# Reshaping a minibinder against a Streptomyces Holliday junction resolvase

The binder covered a largely helical surface of a Streptomyces Holliday junction resolvase, where exposed leucine and isoleucine side chains lie among charged ones. All structures and binding effects here were inferred by computation, not observed.

Target sequence: MTRGGLKKSQAQEKALAAKYQGVVNPGSGNGWLHKNDVRSARFSFEAKTTEKKSYSLRLDDLLKAERNALISGREMVFAVELGGRNWMVISQETFDTLLDA

Starting binder, 84 residues: ELEIDENVKMYIYIYDENGRLIDKVDALSKEGMERAVSIVSRYNPGIQSRLIYLLLKLLIRETYLSGKPEEVELGSLKIVVEKR

The two are predicted to dock like this:
């Protein structure tokens, strides 16, 4: 990741935290309790951003992000920033709870 | 949905913070799963039981597919899922 890519990733995380009243989790290792990139009361966000028009969504990445969310008592959101917008990938189980609310 | 070979046995072990075994349940039975969720929920009252259920299902899937035991710490508990 280039220097500019790091700033873009950090900006995405800060924007998610601000929008959803959450906090950016410290880098990769500040706490075994706070994995993924951003946490709010209900959600744990993994955040990816790219200048490309596509992103390859891998099952292993989704399951890892979901495990990290669940061990903190949260729902997983996999936020992919494409074209300057965040596209939120969630499990069907999480989506169903949003419909019921 | 994950289809599990009928000859496979899987167990959930729940340990307290001192390493003492609280319970061992059949991971593939409804009763075993319900008991595991109940115990883990009691030790983690701030976490919805639905999320505990999803976590246990995820660990079962990962253990089944890899053949390796999966371990997590949740609150004061250690949870281990194992395939026989």
């Amino acid at each position: 990741m280039t220097r500019g890519g790091l700033k873009k990733s950090q900006a995405q995380e800060k924007a998610l935290a601000a929008k959803y009243q959450g906090v950016v989790n410290p880098g990769s290792g500040n706490g075994w309790l706070h994995k993924n990139d951003v946490r709010s009361a209900r959600f744990s966000f993994e955040a990816k951003t790219t200048e490309k028009k596509s992103y390859s969504l891998r099952l292993d990445d989704l399951l890892k992000a979901e495990r990290n969310a669940l061990i903190s008592g949260r729902e997983m959101v996999f936020a992919v920033e494409l074209g300057g917008r965040n596209w939120m990938v969630i499990s069907q189980e999480t989506f169903d709870t949003l419909l019921d609310a | 949905e994950l289809e599990i070979d009928e000859n496979v046995k899987m167990y959930i072990y729940i340990y307290d913070e001192n390493g003492r075994l609280i319970d061992k349940v059949d991971a593939l039975s409804k009763e075993g799963m319900e008991r595991a969720v109940s115990i883990v929920s009691r030790y983690n009252p701030g976490i919805q039981s639905r999320l505990i259920y999803l976590l246990l299902k995820l660990l079962i899937r990962e253990t089944y597919l890899s053949g390796k035991p999966e371990e997590v710490e949740l609150g004061s508990l250690k949870i281990v899922v194992e395939k026989r």

Each mutant was made from the best design so far, the incumbent, and compared with it.

## Arginine in place of Leu54

Leu54, in the binder's second helix, rested against target Leu70 and Glu93. With arginine there, the binder was predicted to hold on about as tightly as the incumbent, which stayed. Arginine kept both contacts, formed salt bridges with target Glu66 and Glu75, and hydrogen-bonded to Ser91 and Thr94. The cost of desolvating these groups may have offset the gains.

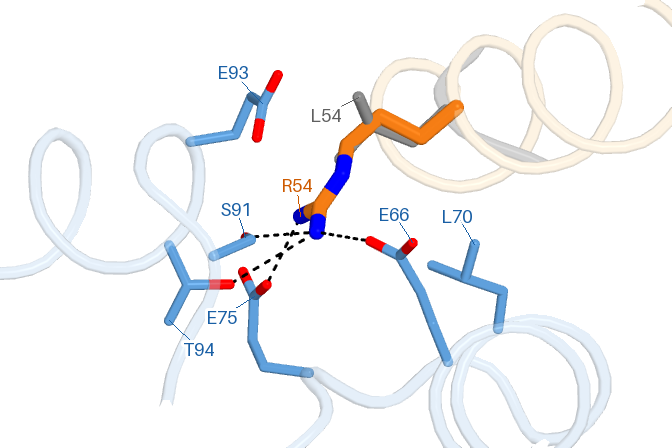
Arginine (orange) in place of Leu54 (gray), with target residues including Glu66 and Glu75 in blue. In every panel, a dashed line is a polar contact in that particular model; the text counts only contacts that most of the models share.

## Replacing Ile47, Leu54, Val72 and Glu73

This mutant had glycine in place of Ile47, isoleucine in place of Leu54, and arginine in place of both Val72 and Glu73. The first three had touched target Gly73, Leu70 and Ile71, respectively. The set rendered the modelled binder far less sticky and was discarded. No reliable binding arrangement emerged, leaving the cause unresolved.

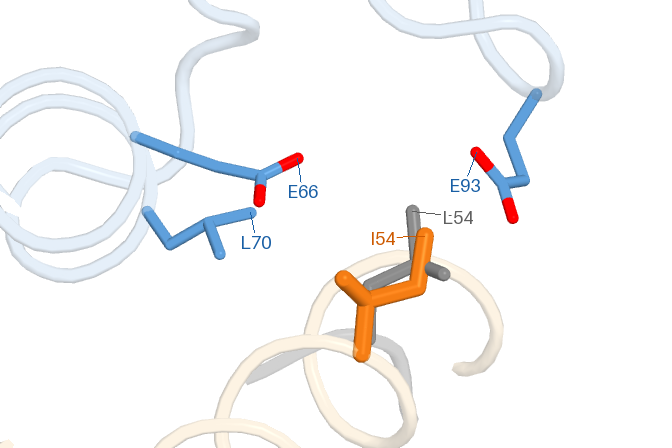
Isoleucine in place of Leu54, with target Glu66, Leu70 and Glu93.

## Methionine in place of Glu62

Glu62, in the second helix, formed a salt bridge with target Arg67. The methionine mutant was expected to bind more avidly and became the incumbent. Met62 lay against target Leu63 and Arg67, and binder Leu58 also reached Leu63. Covering nonpolar surface was probably worth more than the charge pair.

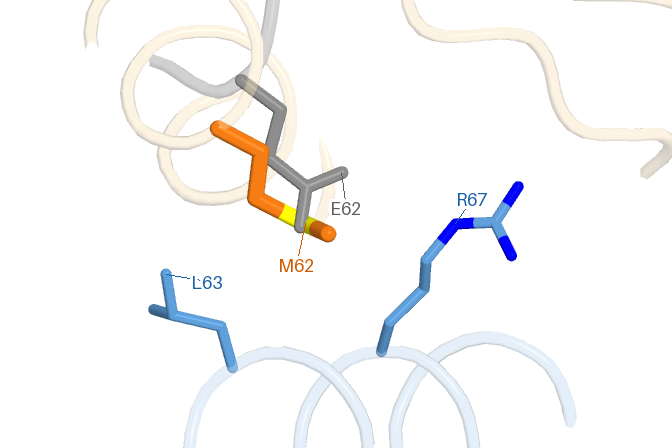
Methionine in place of Glu62, with target Leu63 and Arg67.

## Methionine in place of Leu51, aspartate in place of Glu71

Helical Leu51 nestled against target Leu70, Gly73, Arg74 and Glu75, while Glu71, in the third strand, made a backbone hydrogen bond to target Arg67. Following these replacements, predicted binding was greatly reduced, and neither was kept. Both positions retained their contacts, but binder Ile47 lost target Gly73 and binder Leu55 lost target Ile71, suggesting a disturbed fit.

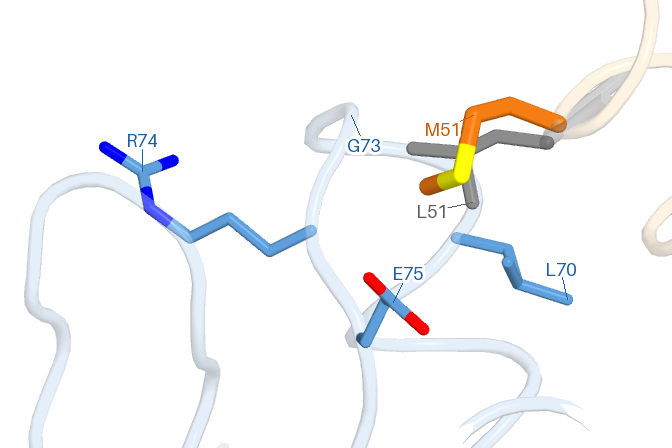
Methionine in place of Leu51, with target Leu70, Gly73, Arg74 and Glu75.

## Replacing Leu51, Leu54, Leu58 and Leu74

Phenylalanine stood in place of Leu51, aspartate of Leu54, methionine of Leu58 and tyrosine of Leu74. These leucines had covered a stretch including target Leu63, Leu70 and Ile71. The computed effect was to weaken binding severely, so the incumbent remained. No dependable complex emerged, although aspartate might have been repelled by nearby target glutamates.

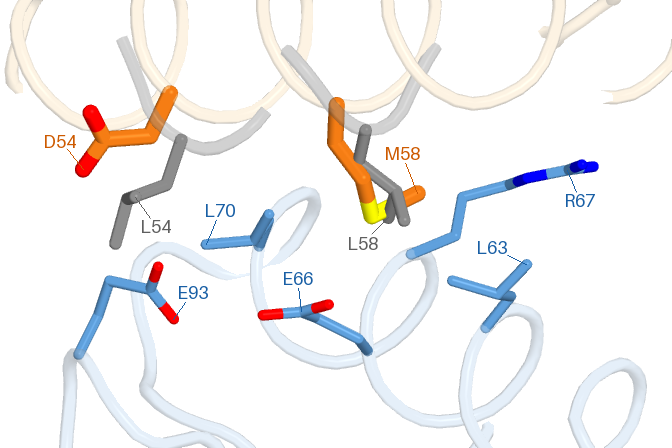
Methionine in place of Leu58 and aspartate in place of Leu54, with target Glu66, Arg67 and Glu93.

## Replacing Leu2, Arg50, Leu74 and Lys83

Valine stood in place of Leu2, serine of Arg50, glycine of Leu74 and arginine of Lys83. Arg50 had paired with target Glu75, near Arg42, and Leu74 had touched target Ile71; the others lacked steady contacts. With these replacements, predicted binding weakened sharply, and all were dropped. The binder could not be placed reliably, so contacts offered no explanation.

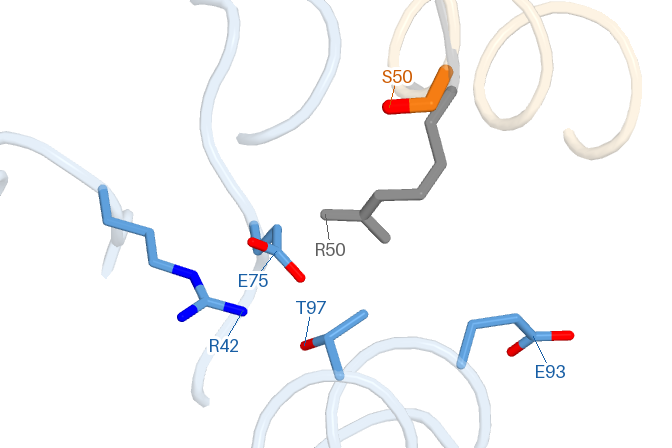
Serine in place of Arg50, with target Arg42 and Glu75.

## Arginine in place of Leu54, valine in place of Leu74

Leu54 touched target Leu70 and Glu93, and Leu74, in the third strand, touched target Ile71. After both replacements, the binder was predicted to hold on more tightly and became the incumbent. Arg54 again bridged target Glu66 and Glu75, Val74 retained Ile71, and binder Leu59 gained target Arg67. Because arginine alone had made little difference, the benefit may have depended on Val74 or the Met62 background.

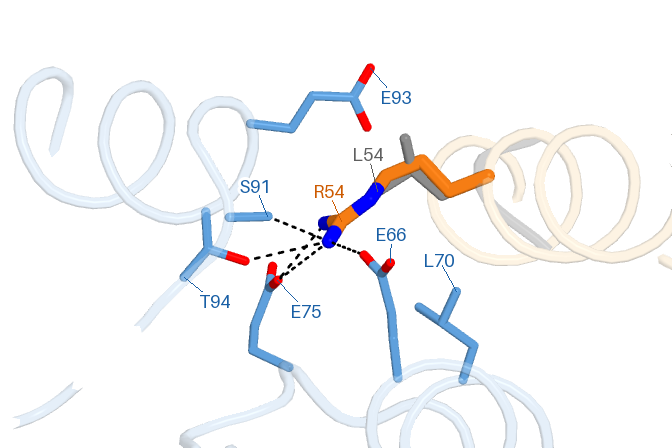
Arginine in place of Leu54, with target Glu66, Glu75, Ser91 and Thr94.

## Threonine in place of Val8, glutamate in place of Met62

Val8, in a loop, had no steady target contact, whereas Met62 covered target Leu63 and Arg67. The pair made the modelled binder less sticky and was rejected. Glu62 regained its salt bridge but gave up Leu63, consistent with the earlier preference for methionine.

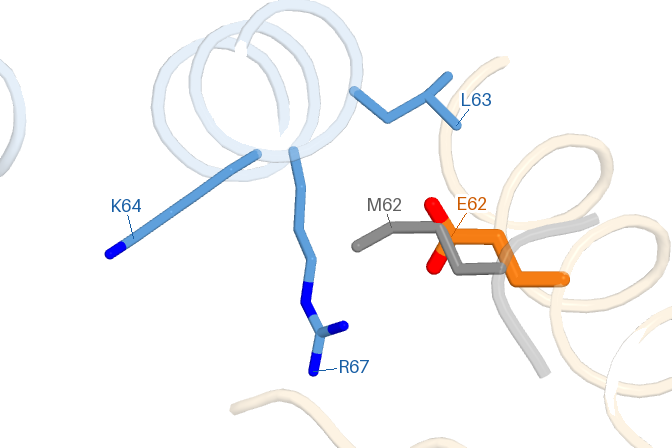
Glutamate in place of Met62, with target Leu63, Lys64 and Arg67.

## Leucine in place of Arg54, methionine in place of Leu59

Arg54 bridged target Glu66 and Glu75, and binder Leu59, on the same helix, leaned on target Arg67. This mutant was expected to bind less avidly and was set aside. Leu54 lacked arginine's salt bridges and hydrogen bonds, and Met59 made no lasting contact. Either loss could have mattered.

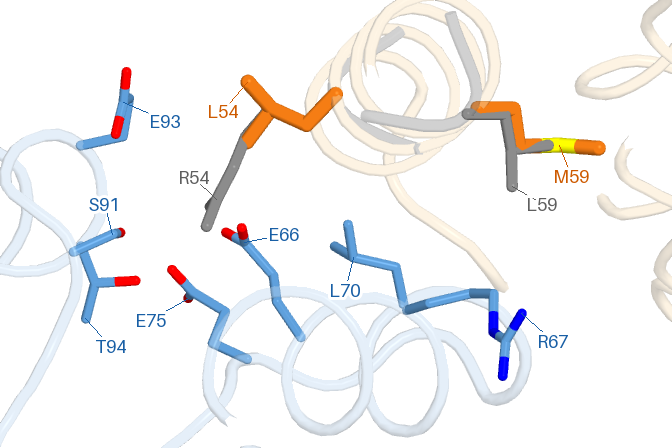
Leucine in place of Arg54 and methionine in place of Leu59, with target Glu66, Arg67 and Glu75.

## Tyrosine in place of Arg54, histidine in place of Leu58

One turn from Arg54 and its salt bridges, Leu58 lay against target Leu63, Glu66 and Arg67. Following these replacements, computed binding was much reduced, and the incumbent stood. Tyr54 made none of arginine's polar bonds, His58 lost Glu66, and binder Leu59, Met62 and Val74 each lost a contact. The rings may have fitted poorly.

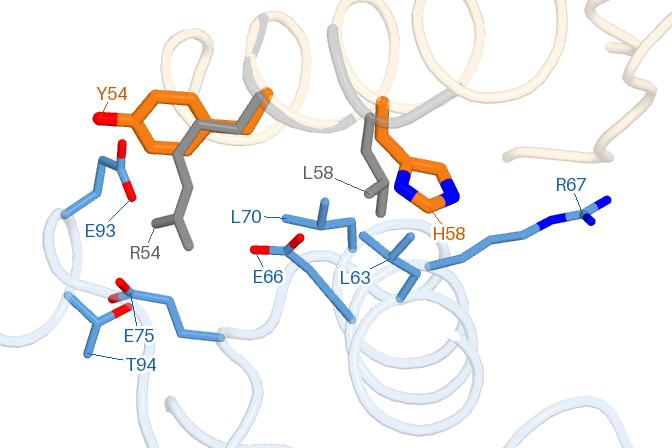
Tyrosine in place of Arg54 and histidine in place of Leu58, with target Leu63, Glu66 and Leu70.

## Tryptophan in place of Val72

Val72, in the third strand, touched target Arg67 and Ile71. The predicted effect of tryptophan was to weaken binding, so valine stayed. Trp72 kept both partners, but binder Glu70 lost its salt bridge to Arg67 and binder Val74 lost Ile71. The bulky indole probably displaced its neighbours.

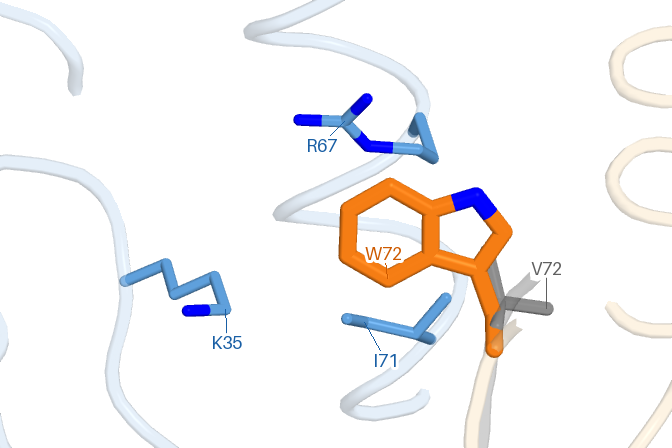
Tryptophan in place of Val72, with target Lys35, Arg67 and Ile71.

## Alanine in place of Arg54, arginine in place of Leu65

Arg54 paired with two target glutamates, while Leu65, further along the helix, only grazed target Leu59 and Leu63. With these replacements, modelled binding weakened, and neither was retained. Ala54 touched only target Leu70 and Arg65 remained peripheral, making the lost polar network the likelier cause.

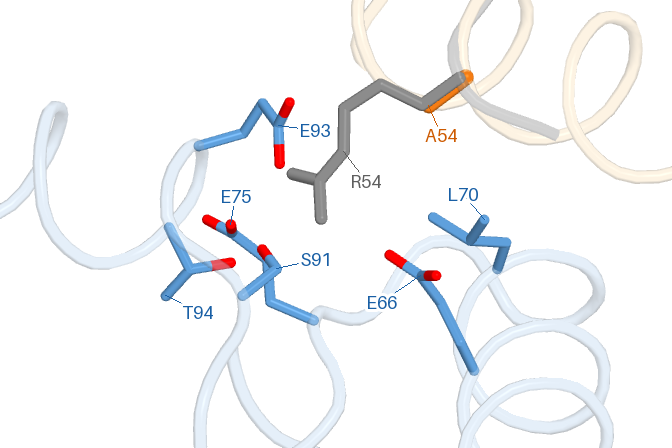
Alanine in place of Arg54, with target Glu66, Leu70 and Glu75.

## Valine in place of Leu2

Leu2 sat in a loop without steady target contact. After its replacement, the binder was expected to hold on about as tightly as the incumbent, which was kept. Valine likewise found no partner, suggesting it had contributed little to the earlier fourfold replacement's decline.

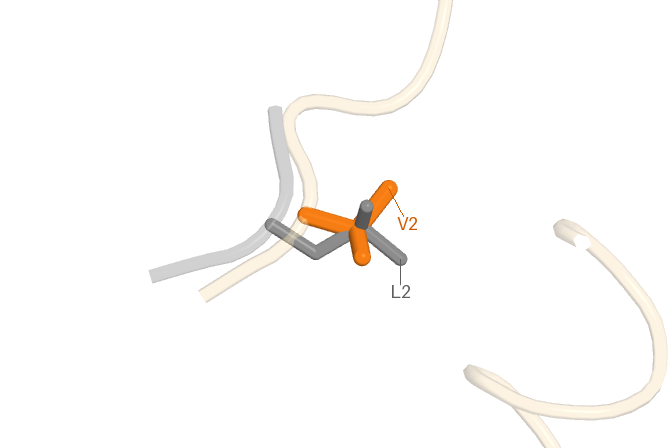
Valine in place of Leu2, with no target residue near enough to draw.

## Replacing Tyr53, Arg61, Glu73 and Arg84

Proline stood in place of Tyr53, leucine of Arg61, and glutamine of both Glu73 and Arg84. Helical Arg61 had brushed target Leu63, and Glu73, in the third strand, target Ile71; the others lacked steady contacts. Together they rendered the modelled binder stickier, and it became the incumbent. Gln73 now also grazed target Trp32, binder Leu51 regained target Glu75, and binder Arg54 lost target Leu70. These small shifts did not explain the gain, particularly as proline usually strains a helix.

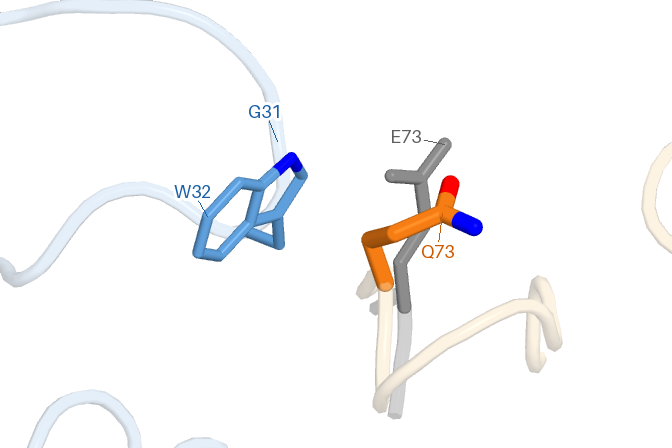
Glutamine in place of Glu73, with target Gly31 and Trp32.

## Lysine in place of Arg50, valine in place of Leu65

Arg50 paired with target Glu75, and Leu65 skimmed target Leu59 and Leu63. The mutant was predicted to bind less avidly and was discarded. Lys50 lost the salt bridge and merely brushed target Thr97, while Val65 made no steady contact. Positive charge alone may not have substituted for arginine's reach and geometry.

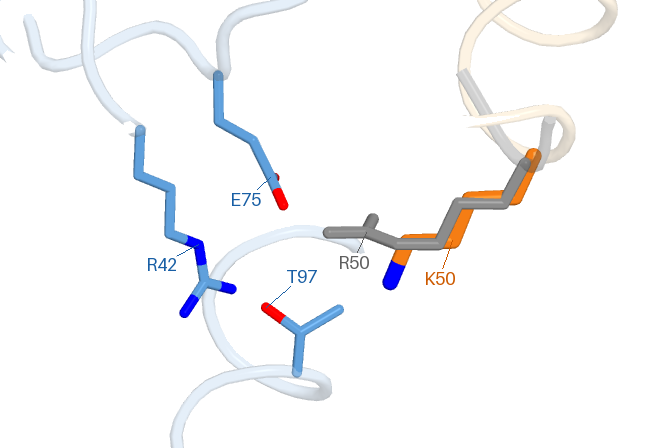
Lysine in place of Arg50, with target Arg42, Glu75 and Thr97.

## Tryptophan in place of Met62

Met62 now lay across target Leu63, Lys64 and Arg67. Following its replacement, computed binding was reduced, so methionine stayed. Tryptophan touched the same residues, but binder Glu70 lost its salt bridge to Arg67, perhaps because the ring crowded that arginine.

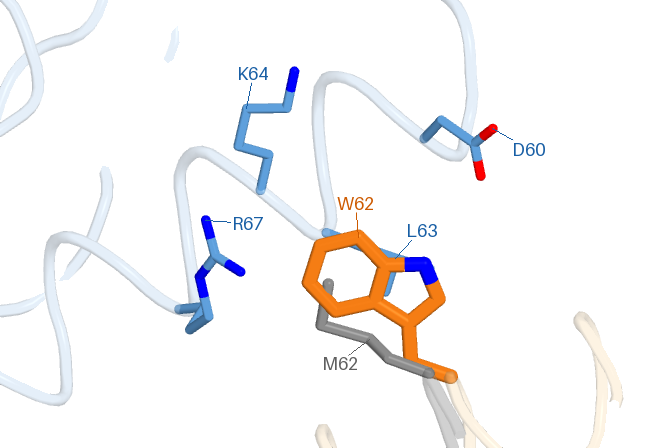
Tryptophan in place of Met62, with target Leu63, Lys64 and Arg67.

## The resulting design and the target's preferences

The best design carried proline in place of Tyr53, arginine of Leu54, leucine of Arg61, methionine of Glu62, valine of Leu74, and glutamine of Glu73 and Arg84. It was predicted to bind far better than the start, with a confidently modelled interface.

Final sequence: ELEIDENVKMYIYIYDENGRLIDKVDALSKEGMERAVSIVSRYNPGIQSRLIPRLLKLLILMTYLSGKPEEVQVGSLKIVVEKQ

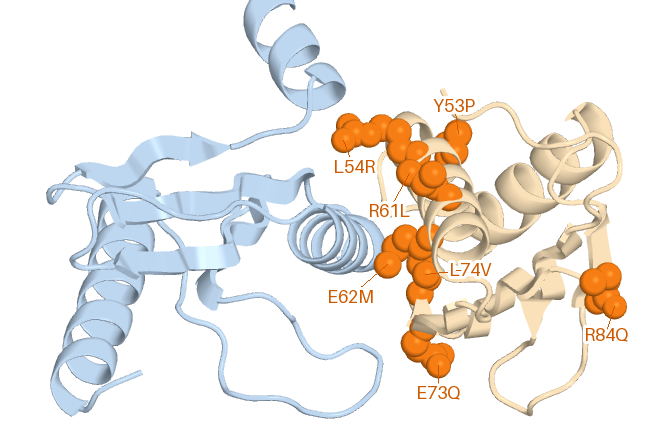
The final complex, with the target pale blue, the binder pale orange and the replaced side chains as orange spheres.

The predictions favored aliphatic binder residues at 47, 51, 55, 58, 59, 72 and 74, covering the surface around target Arg67, Leu70, Ile71 and Gly73, with flexible methionine at 62 reaching target Leu63. Around this core they favored complementary charges: binder Arg50 facing target Glu75, binder Glu70 facing target Arg67, and binder Arg54, in company with Met62 and Val74, spanning target Glu66 and Glu75. They disfavored glutamate at 62, tryptophan at 62 or 72, and combinations that removed either arginine or put charge or glycine into several core positions at once.